User: The target is a putative host cell surface-exposed lipoprotein with an Ltp-like HTH region, from Pseudomonadota.

Target sequence: MKILKLVMMITLFAATPTWAESLTGPQNNAVRSANLYLSMQGFSRSGLIQQLSSDFGDGYEVADATVAVDSLDIDWNKQAAKSAQQYLNMMGFSCQGLIEQLSSSAGDWYTESQATYGARQAGAC

Starting nanobody: QLQLVESGGGLVQAGGSMRLSCAASRNFAIPSMGWHRQAPGKQRELVAKITYVQINYADSVKGRFTISRDNTKNTVYLQMNSLKVEDTAVYYCAAWVNSSPYLYWGQGTQVTVSS

Structure prediction before any mutation:
């Protein structure tokens, strides 16, 4: 019984997850790509993951794109505000019209609360 | 609501060159744009795609076609060199707005390569 407990302790130490401290190669590439997109415009979480992973986008595995985007600890409300400001720099929107553009699945795909925050911060509401 | 306006196209002799243009109706960046074509009796196929990160070509056009973009105008171009009769098709501009379940398409422009 004492020998078996010691073996279990050794196995537990050998099982410490060093892999949890770093991204994989594809995940690191996806982070570099995500940062480039974020430097160009605002993105929702769902929109950025799809831009990286879709066939018409960059073709990363969805799981790798998801890990990469979530590793960046992005403030999605601030992203919605950036997207809202970019729209208003180019054309006028009503408060509700901008919220719909930001939150629509055919648009930027922010959550409705994020889209509302962004539209208010940009001054459409 | 995204609209794509294509220009260029027409008749050209084999071995010639042609440039297609496509302008998007909205004034902020579209991350993914490209060109597809549909030859008579065939399905629509990808010709070239450009994102902020990378460019992809169909194998049949590598080395002959060049895609480029002007992000300040949301305009994508297709420079077609060393044209072959097999390149005869209707060429469609395509754009993908993130989170959309489908591509946005232009009306198409005919390219006819005669021998």
């Amino acid at each position: 019984m004492k020998i078996l407990k010691l073996v279990m302790m050794i196995t537990l130490f050998a099982a410490t997850p060093t892999w949890a401290e770093s991204l994989t190669g594809p995940q690191n590439n996806a982070v570099r790509s995500a940062n480039l997109y974020l430097s160009m415009q605002g993105f929702s979480r769902s929109g950025l993951i799809q831009q990286l992973s879709s066939d018409f986008g960059d073709g990363y595995e969805v799981a790798d794109a998801t890990v990469a985007v979530d590793s960046l600890d992005i403030d999605w409300n601030k992203q919605a505000a950036k997207s809202a400001q970019q729209y208003l720099n180019m054309m006028g929107f009503s408060c509700q019209g901008l919220i719909e553009q930001l939150s629509s699945s055919a648009g930027d795909w922010y959550t409705e609360s994020q889209a509302t925050y962004g539209a208010r911060q940009a001054g459409a509401c | 609501q995204l609209q794509l306006v294509e220009s260029g196209g027409g008749l050209v002799q084999a071995g010639g060159s042609m440039r297609l243009s496509c302008a998007a109706s909205r004034n902020f960046a579209i991350p993914s744009m490209g060109w597809h074509r549909q030859a008579p009796g065939k399905q629509r196929e990808l010709v070239a795609k450009i994102t902020y990160v990378q460019i992809n070509y169909a194998d049949s056009v590598k080395g002959r076609f060049t895609i480029s973009r002007d992000n300040t105008k949301n305009t994508v171009y297709l420079q077609m060199n060393s044209l072959k009769v097999e390149d005869t098709a209707v060429y469609y501009c395509a754009a993908w707005v993130n989170s959309s379940p489908y591509l946005y398409w232009g009306q198409g422009t005919q390219v006819t390569v005669s021998s």

Model: All structures and effects on binding described here are predicted rather than measured.

User: Numbering each chain sequentially, what do the binder substitutions Asn27 to Tyr in CDR1 and Thr51 to Ser in CDR2 do?

Model: They leave the ranking about unchanged, so the start remains the best design so far. Neither version is placed reliably on the target, making any contacts tentative.

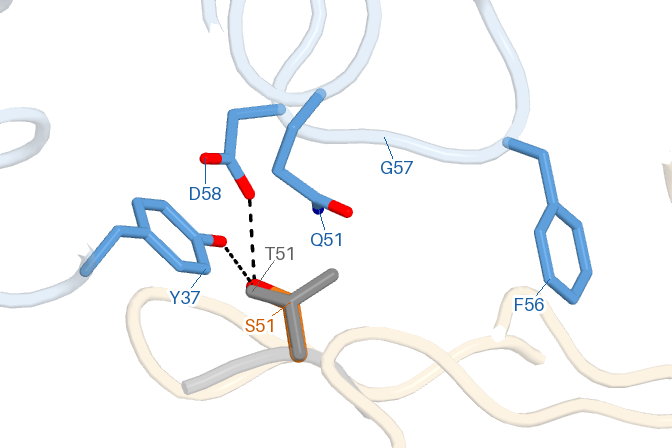
Thr51 to Ser, with the old side chain gray, the new one orange, and target residues including Tyr37 and Asp58 blue. In every panel, a dashed line is a polar contact in that particular model; the text counts only contacts that most of the models share.

User: What about Tyr52 to Ser in CDR2 with Asn98 to Gly in CDR3?

Model: This trial ranks worse. It removes an aromatic ring and an amide, but no dependable pose shows whether either meets the target.

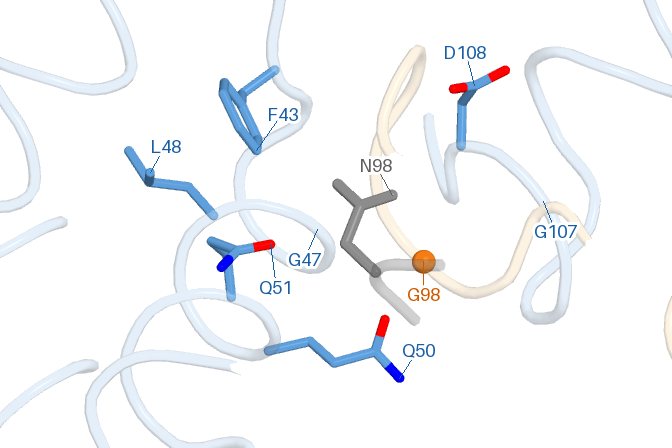
Asn98 to Gly, with target Phe43, Gln50 and Gln51.

User: And Ser99 to Asp with Ser100 to Asp?

Model: The pair is expected to hurt. CDR3 gains adjacent negative charges, though their surroundings are uncertain.

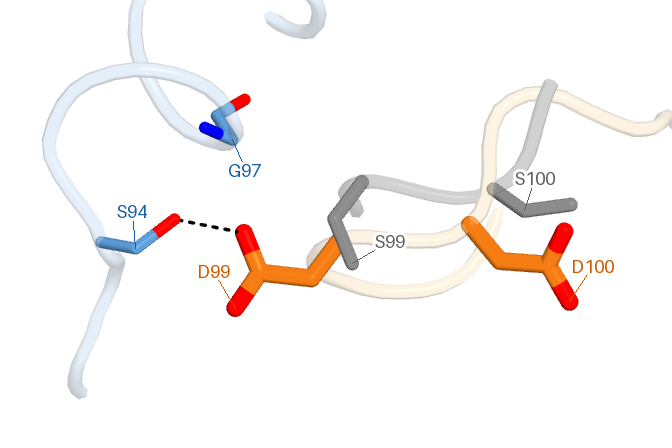
Ser99 to Asp and Ser100 to Asp, overlaid in the variant's pose, with target Ser94 and Gly97.

User: How do Lys49 to Asn and Ser100 to Met fare?

Model: They come out behind in the prediction. CDR2 loses a positive charge and CDR3 becomes greasier, with placement still unresolved.

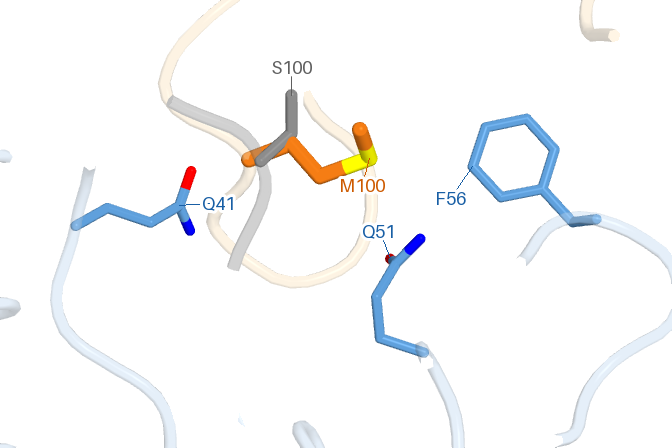
Ser100 to Met, overlaid in the variant's pose, with target Gln41, Gln51 and Phe56.

User: What of Thr51 to Ile with Val53 to Trp?

Model: That is computed to be unfavorable. Extra hydrophobic bulk in CDR2 yields no convincing binding mode.

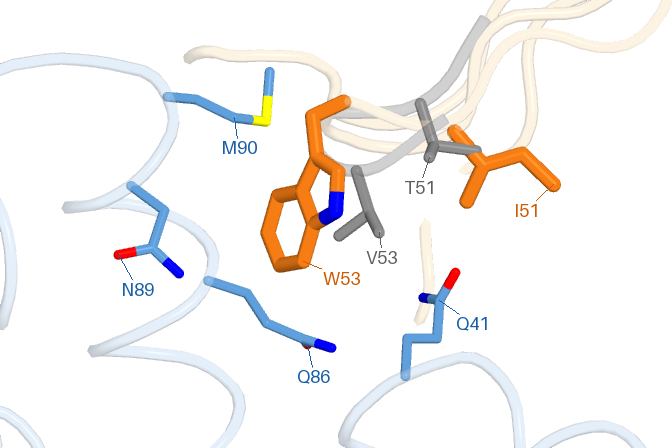
Thr51 to Ile and Val53 to Trp, overlaid in the variant's pose, with target Gln41, Gln86 and Met90.

User: And Pro31 to His, Ser32 to Trp and Ser99 to Phe?

Model: Together they rank worse. With these aromatic rings in CDR1 and CDR3, the binder's position stays uncertain.

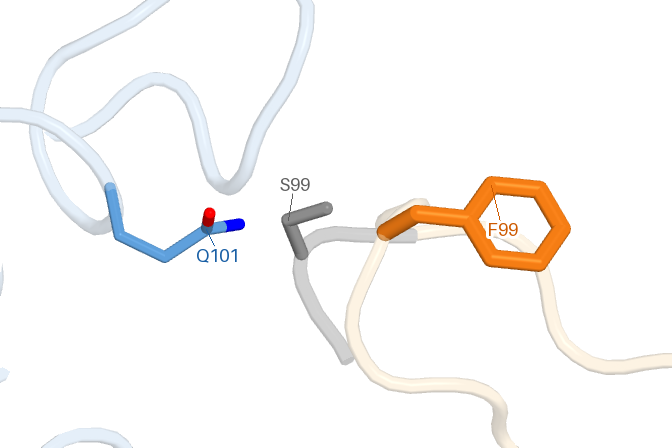
Ser99 to Phe, overlaid in the variant's pose, with target Gln101.

User: What happens with Phe28 to Leu, Gln54 to Asp and Leu103 to Val?

Model: They are predicted to destabilize the complex. A side chain shrinks in each CDR, but no trustworthy contacts explain the result.

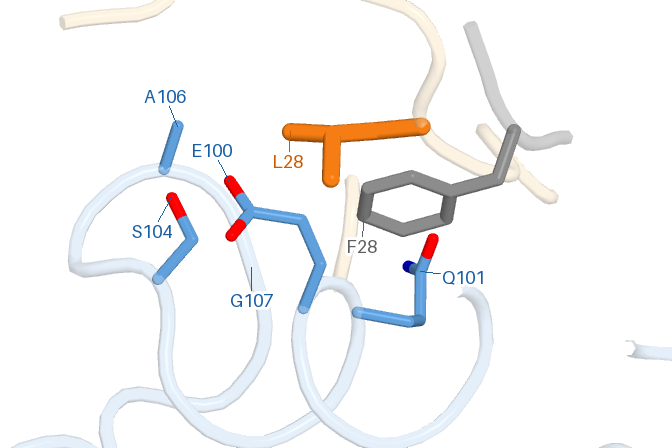
Phe28 to Leu, overlaid in the variant's pose, with target Glu100, Gln101 and Ser104.

User: How about Ser32 to Asn, Lys49 to Gly and Leu103 to Ile?

Model: This combination comes out behind the start. It also alters every CDR without settling where the binder sits.

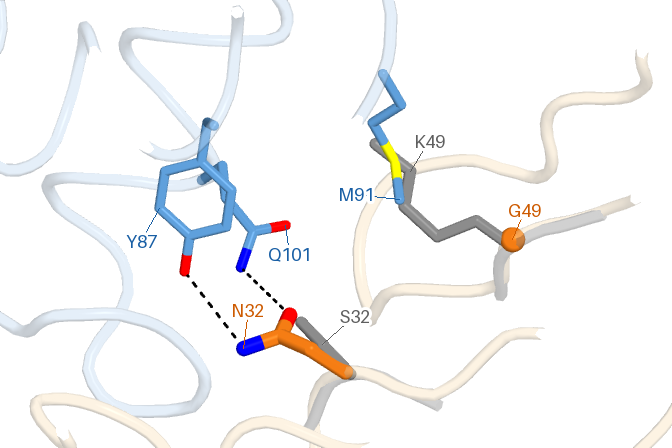
Ser32 to Asn and Lys49 to Gly, overlaid in the variant's pose, with target Tyr87, Met91 and Gln101.

User: And Met33 to Asp with Ser99 to Thr?

Model: They are expected to hurt, so the start is still the best design so far. Charge replaces a hydrophobic CDR1 side chain and CDR3 gains a methyl group, in a pose too doubtful to interpret.

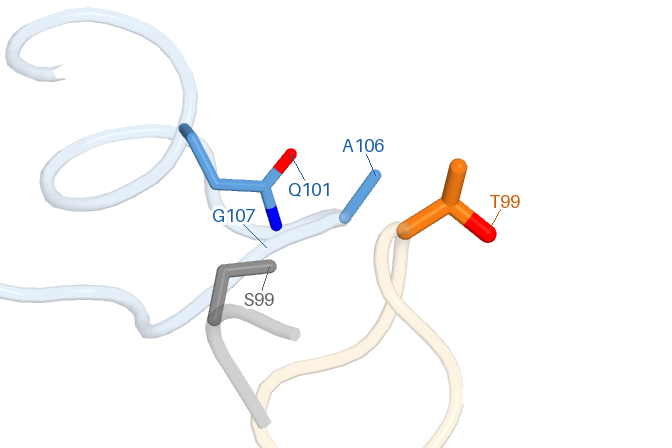
Ser99 to Thr, overlaid in the variant's pose, with target Gln101, Ala106 and Gly107.

User: What do Trp96 to Lys and Tyr102 to Asp do in CDR3?

Model: They rank better and are carried forward. The binder now has a credible pose, in which Lys96 rests against target Phe56 and Asp102 has no consistent partner. Lysine's long chain and positive tip can suit an aromatic ring, although neither substitution is tested alone.

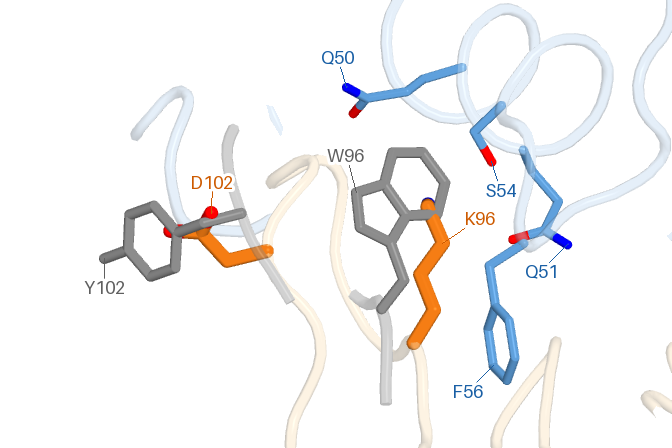
Trp96 to Lys and Tyr102 to Asp, with target Gln50, Gln51 and Phe56.

User: What about Gln54 to Gly, Lys96 to Asp and Ser100 to Glu?

Model: They are computed to be strongly unfavorable, and the pose becomes unreliable. Beforehand, binder Gln54 hydrogen-bonds to the backbone of target Asp58, while Lys96 and Ser100 meet target Phe56 and Ala106, respectively. Added acids may be poorly suited to a surface already carrying Asp55, Asp58 and Asp108.

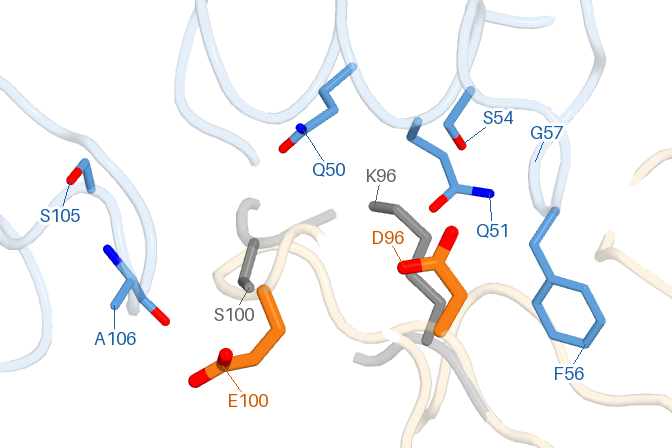
Lys96 to Asp and Ser100 to Glu, overlaid in the earlier pose, with target Gln50, Phe56 and Ala106.

User: And Asn98 to Tyr with Ser100 to Glu?

Model: This trial ranks worse and loses its clear placement. In the best design so far, binder Asn98 lies against target Gly107, and Ser100 against target Ala106. Larger side chains may crowd that loop.

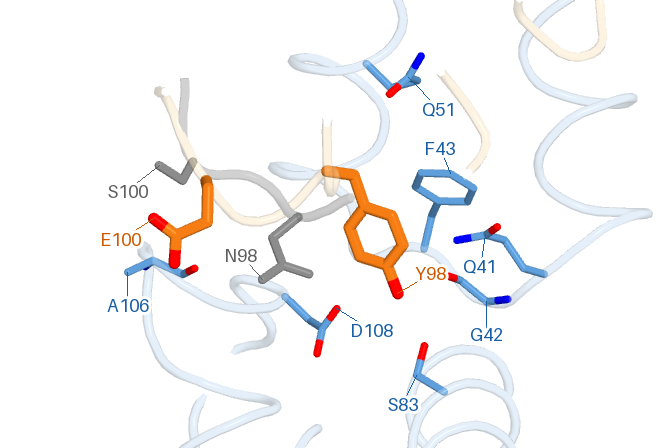
Asn98 to Tyr and Ser100 to Glu, overlaid in the earlier pose, with target Gln41, Ala106 and Asp108.

User: How do Ala29 to Gln and Ile30 to Leu fare in CDR1?

Model: They come out far ahead in the prediction, and both are kept. Gln29 packs against target Gln41, which alanine only grazed. Leu30 brushes it too, whereas isoleucine had no lasting contact. Elsewhere, binder Phe28 reaches target Met91, Lys96 hydrogen-bonds to target Gln50, and the Asn98 backbone bonds to target Gln41. The gain may reflect better seating of both CDR1 and CDR3.

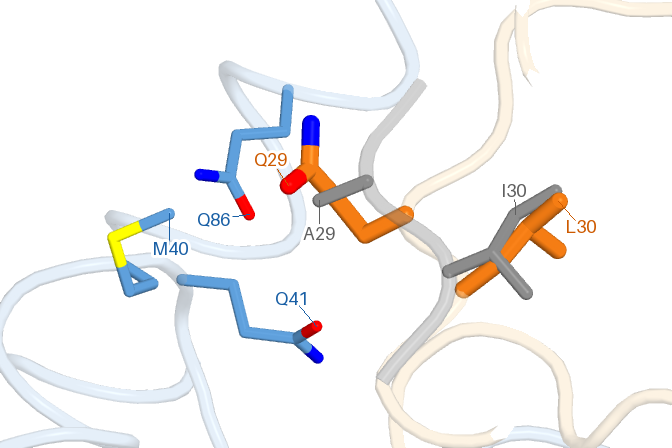
Ala29 to Gln and Ile30 to Leu, with target Met40, Gln41 and Gln86.

User: What of Phe28 to Leu with Thr51 to Asn?

Model: The pair is predicted to destabilize the complex greatly, leaving no dependable pose. Phe28 had nestled against target Tyr87, Met90 and Met91, while Thr51 hydrogen-bonded to target Tyr37 and Asp58. Leucine may cover that hydrophobic patch poorly, and asparagine may miss the hydroxyl's bonding geometry.

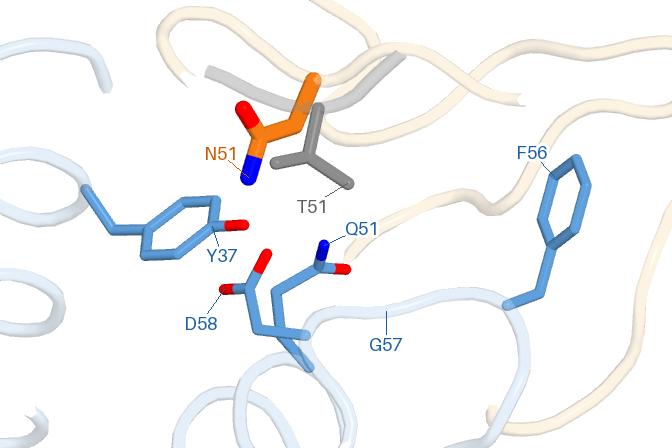
Thr51 to Asn, overlaid in the earlier pose, with target Tyr37, Gly57 and Asp58.

User: And Pro31 to Leu, Val53 to Ser and Ser100 to Thr?

Model: These rank far worse. Leu31 retains proline's contacts with target Tyr37, Phe43 and Gln51. Ser53 hydrogen-bonds to target Ser33 and Asp58 but gives up valine's packing against target Tyr37, which also loses binder Thr51 and Tyr52. Thr100 touches target Ala106 and Gly107 without serine's bonds to their backbone. Those losses plausibly outweigh the new contacts.

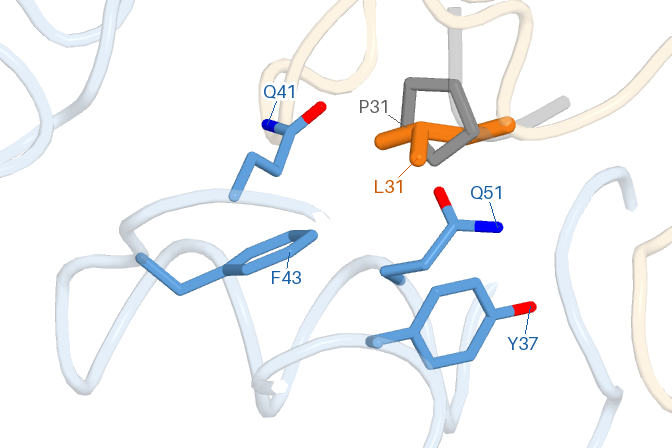
Pro31 to Leu, with target Tyr37, Gln41, Phe43 and Gln51.

User: What happens with Ser32 to Thr and Lys96 to Gln?

Model: They are expected to hurt badly. Thr32 keeps the hydrogen bond to target Gln51 but loses the one to the backbone of target Phe56. Gln96 still touches that phenylalanine but no longer bonds to target Gln50. Packing around the ring seems insufficient without these polar links, though contacts also disappear at binder Phe28, Asn98 and Ser100.

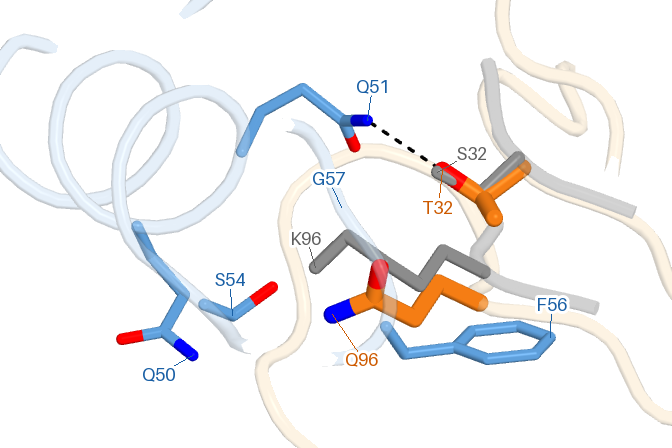
Lys96 to Gln and Ser32 to Thr, with target Gln50, Gln51 and Phe56.

User: How about Ile55 to Thr, Asn98 to Gly and Asp102 to Leu?

Model: This set is computed to be favorable and is kept. Leu102 packs against target Ala106, a nonpolar neighbor that aspartate hardly reached. Gly98 preserves the backbone hydrogen bond to target Gln41 while giving up asparagine's bond to target Tyr87. In CDR2, position 55 has no steady contact either way, and Thr51 gains packing against target Asp58. Leucine's fit may contribute, but its effect is not isolated.

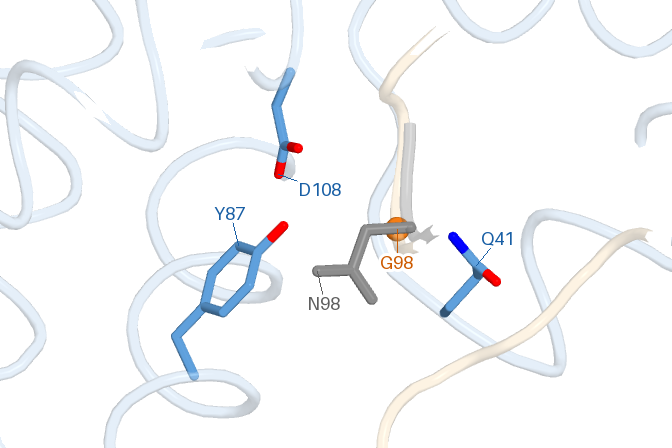
Asn98 to Gly, with target Gln41, Tyr87 and Asp108.

User: And Leu30 to Phe, Tyr52 to Leu and Pro101 to Gly?

Model: They come out far behind in the prediction. Phe30 loses leucine's light touch on target Gln41. Leu52 still meets target Tyr37 and Met40 but lacks tyrosine's hydrogen bond to Gln41. Pro101 had packed against target Gln50 and Trp109, whereas glycine merely skims Gln50 and may loosen CDR3. Any of these losses could matter.

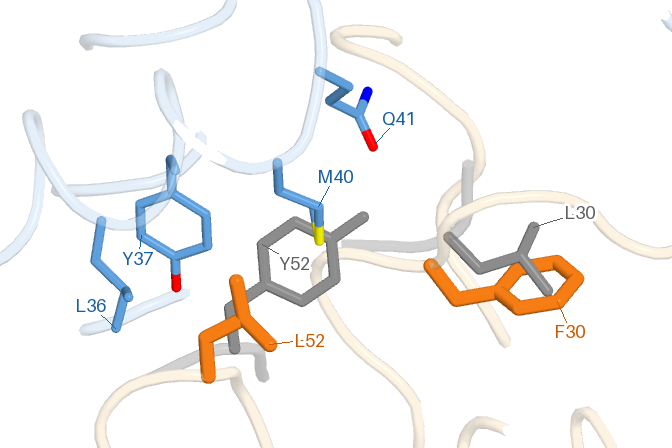
Tyr52 to Leu and Leu30 to Phe, with target Leu36, Tyr37, Met40 and Gln41.

User: Which design is best overall?

Model: The one carrying Ala29 to Gln, Ile30 to Leu, Ile55 to Thr, Trp96 to Lys, Asn98 to Gly and Tyr102 to Leu, which ranks far better than the start.

Its sequence: QLQLVESGGGLVQAGGSMRLSCAASRNFQLPSMGWHRQAPGKQRELVAKITYVQTNYADSVKGRFTISRDNTKNTVYLQMNSLKVEDTAVYYCAAKVGSSPLLYWGQGTQVTVSS

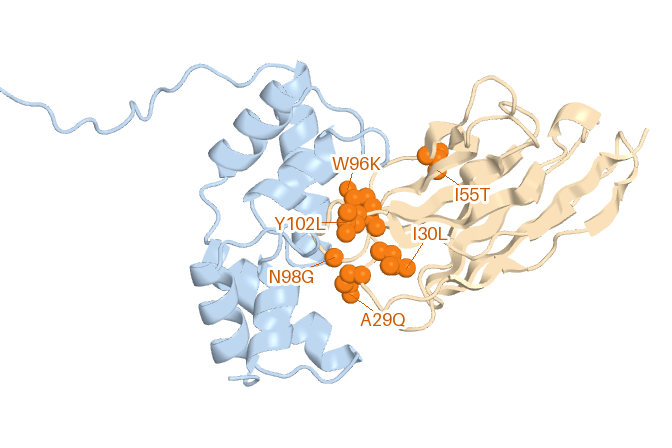
The whole final complex, with the target pale blue, the binder pale orange and side chains that differ from the start as orange spheres.

User: What does this target want from a binder?

Model: The predictions favor surrounding target Phe56, here with binder Ser32, Ala94, Lys96, Leu103 and framework His36 and Leu46. Small Ser32 and long, positive Lys96 also hydrogen-bond to the neighboring target glutamines.

Around target Tyr37, they favor Pro31, a hydroxyl at Thr51, aromatic Tyr52 and nonpolar Val53. Binder Phe28 covers target Met90 and Met91, while Gln29 reaches target Gln41. Along the target loop from Ala106 to Trp109, the preferred binder has small hydrogen-bonding serines at 99 and 100, followed by Pro101 and hydrophobic Leu102.

Because the substitutions come in groups, individual preferences remain inferences. The predictions argue against combinations that replace Lys96, put acid or bulk at 99 or 100, enlarge Ser32, or strip the rings from Phe28, Tyr52 or Pro101.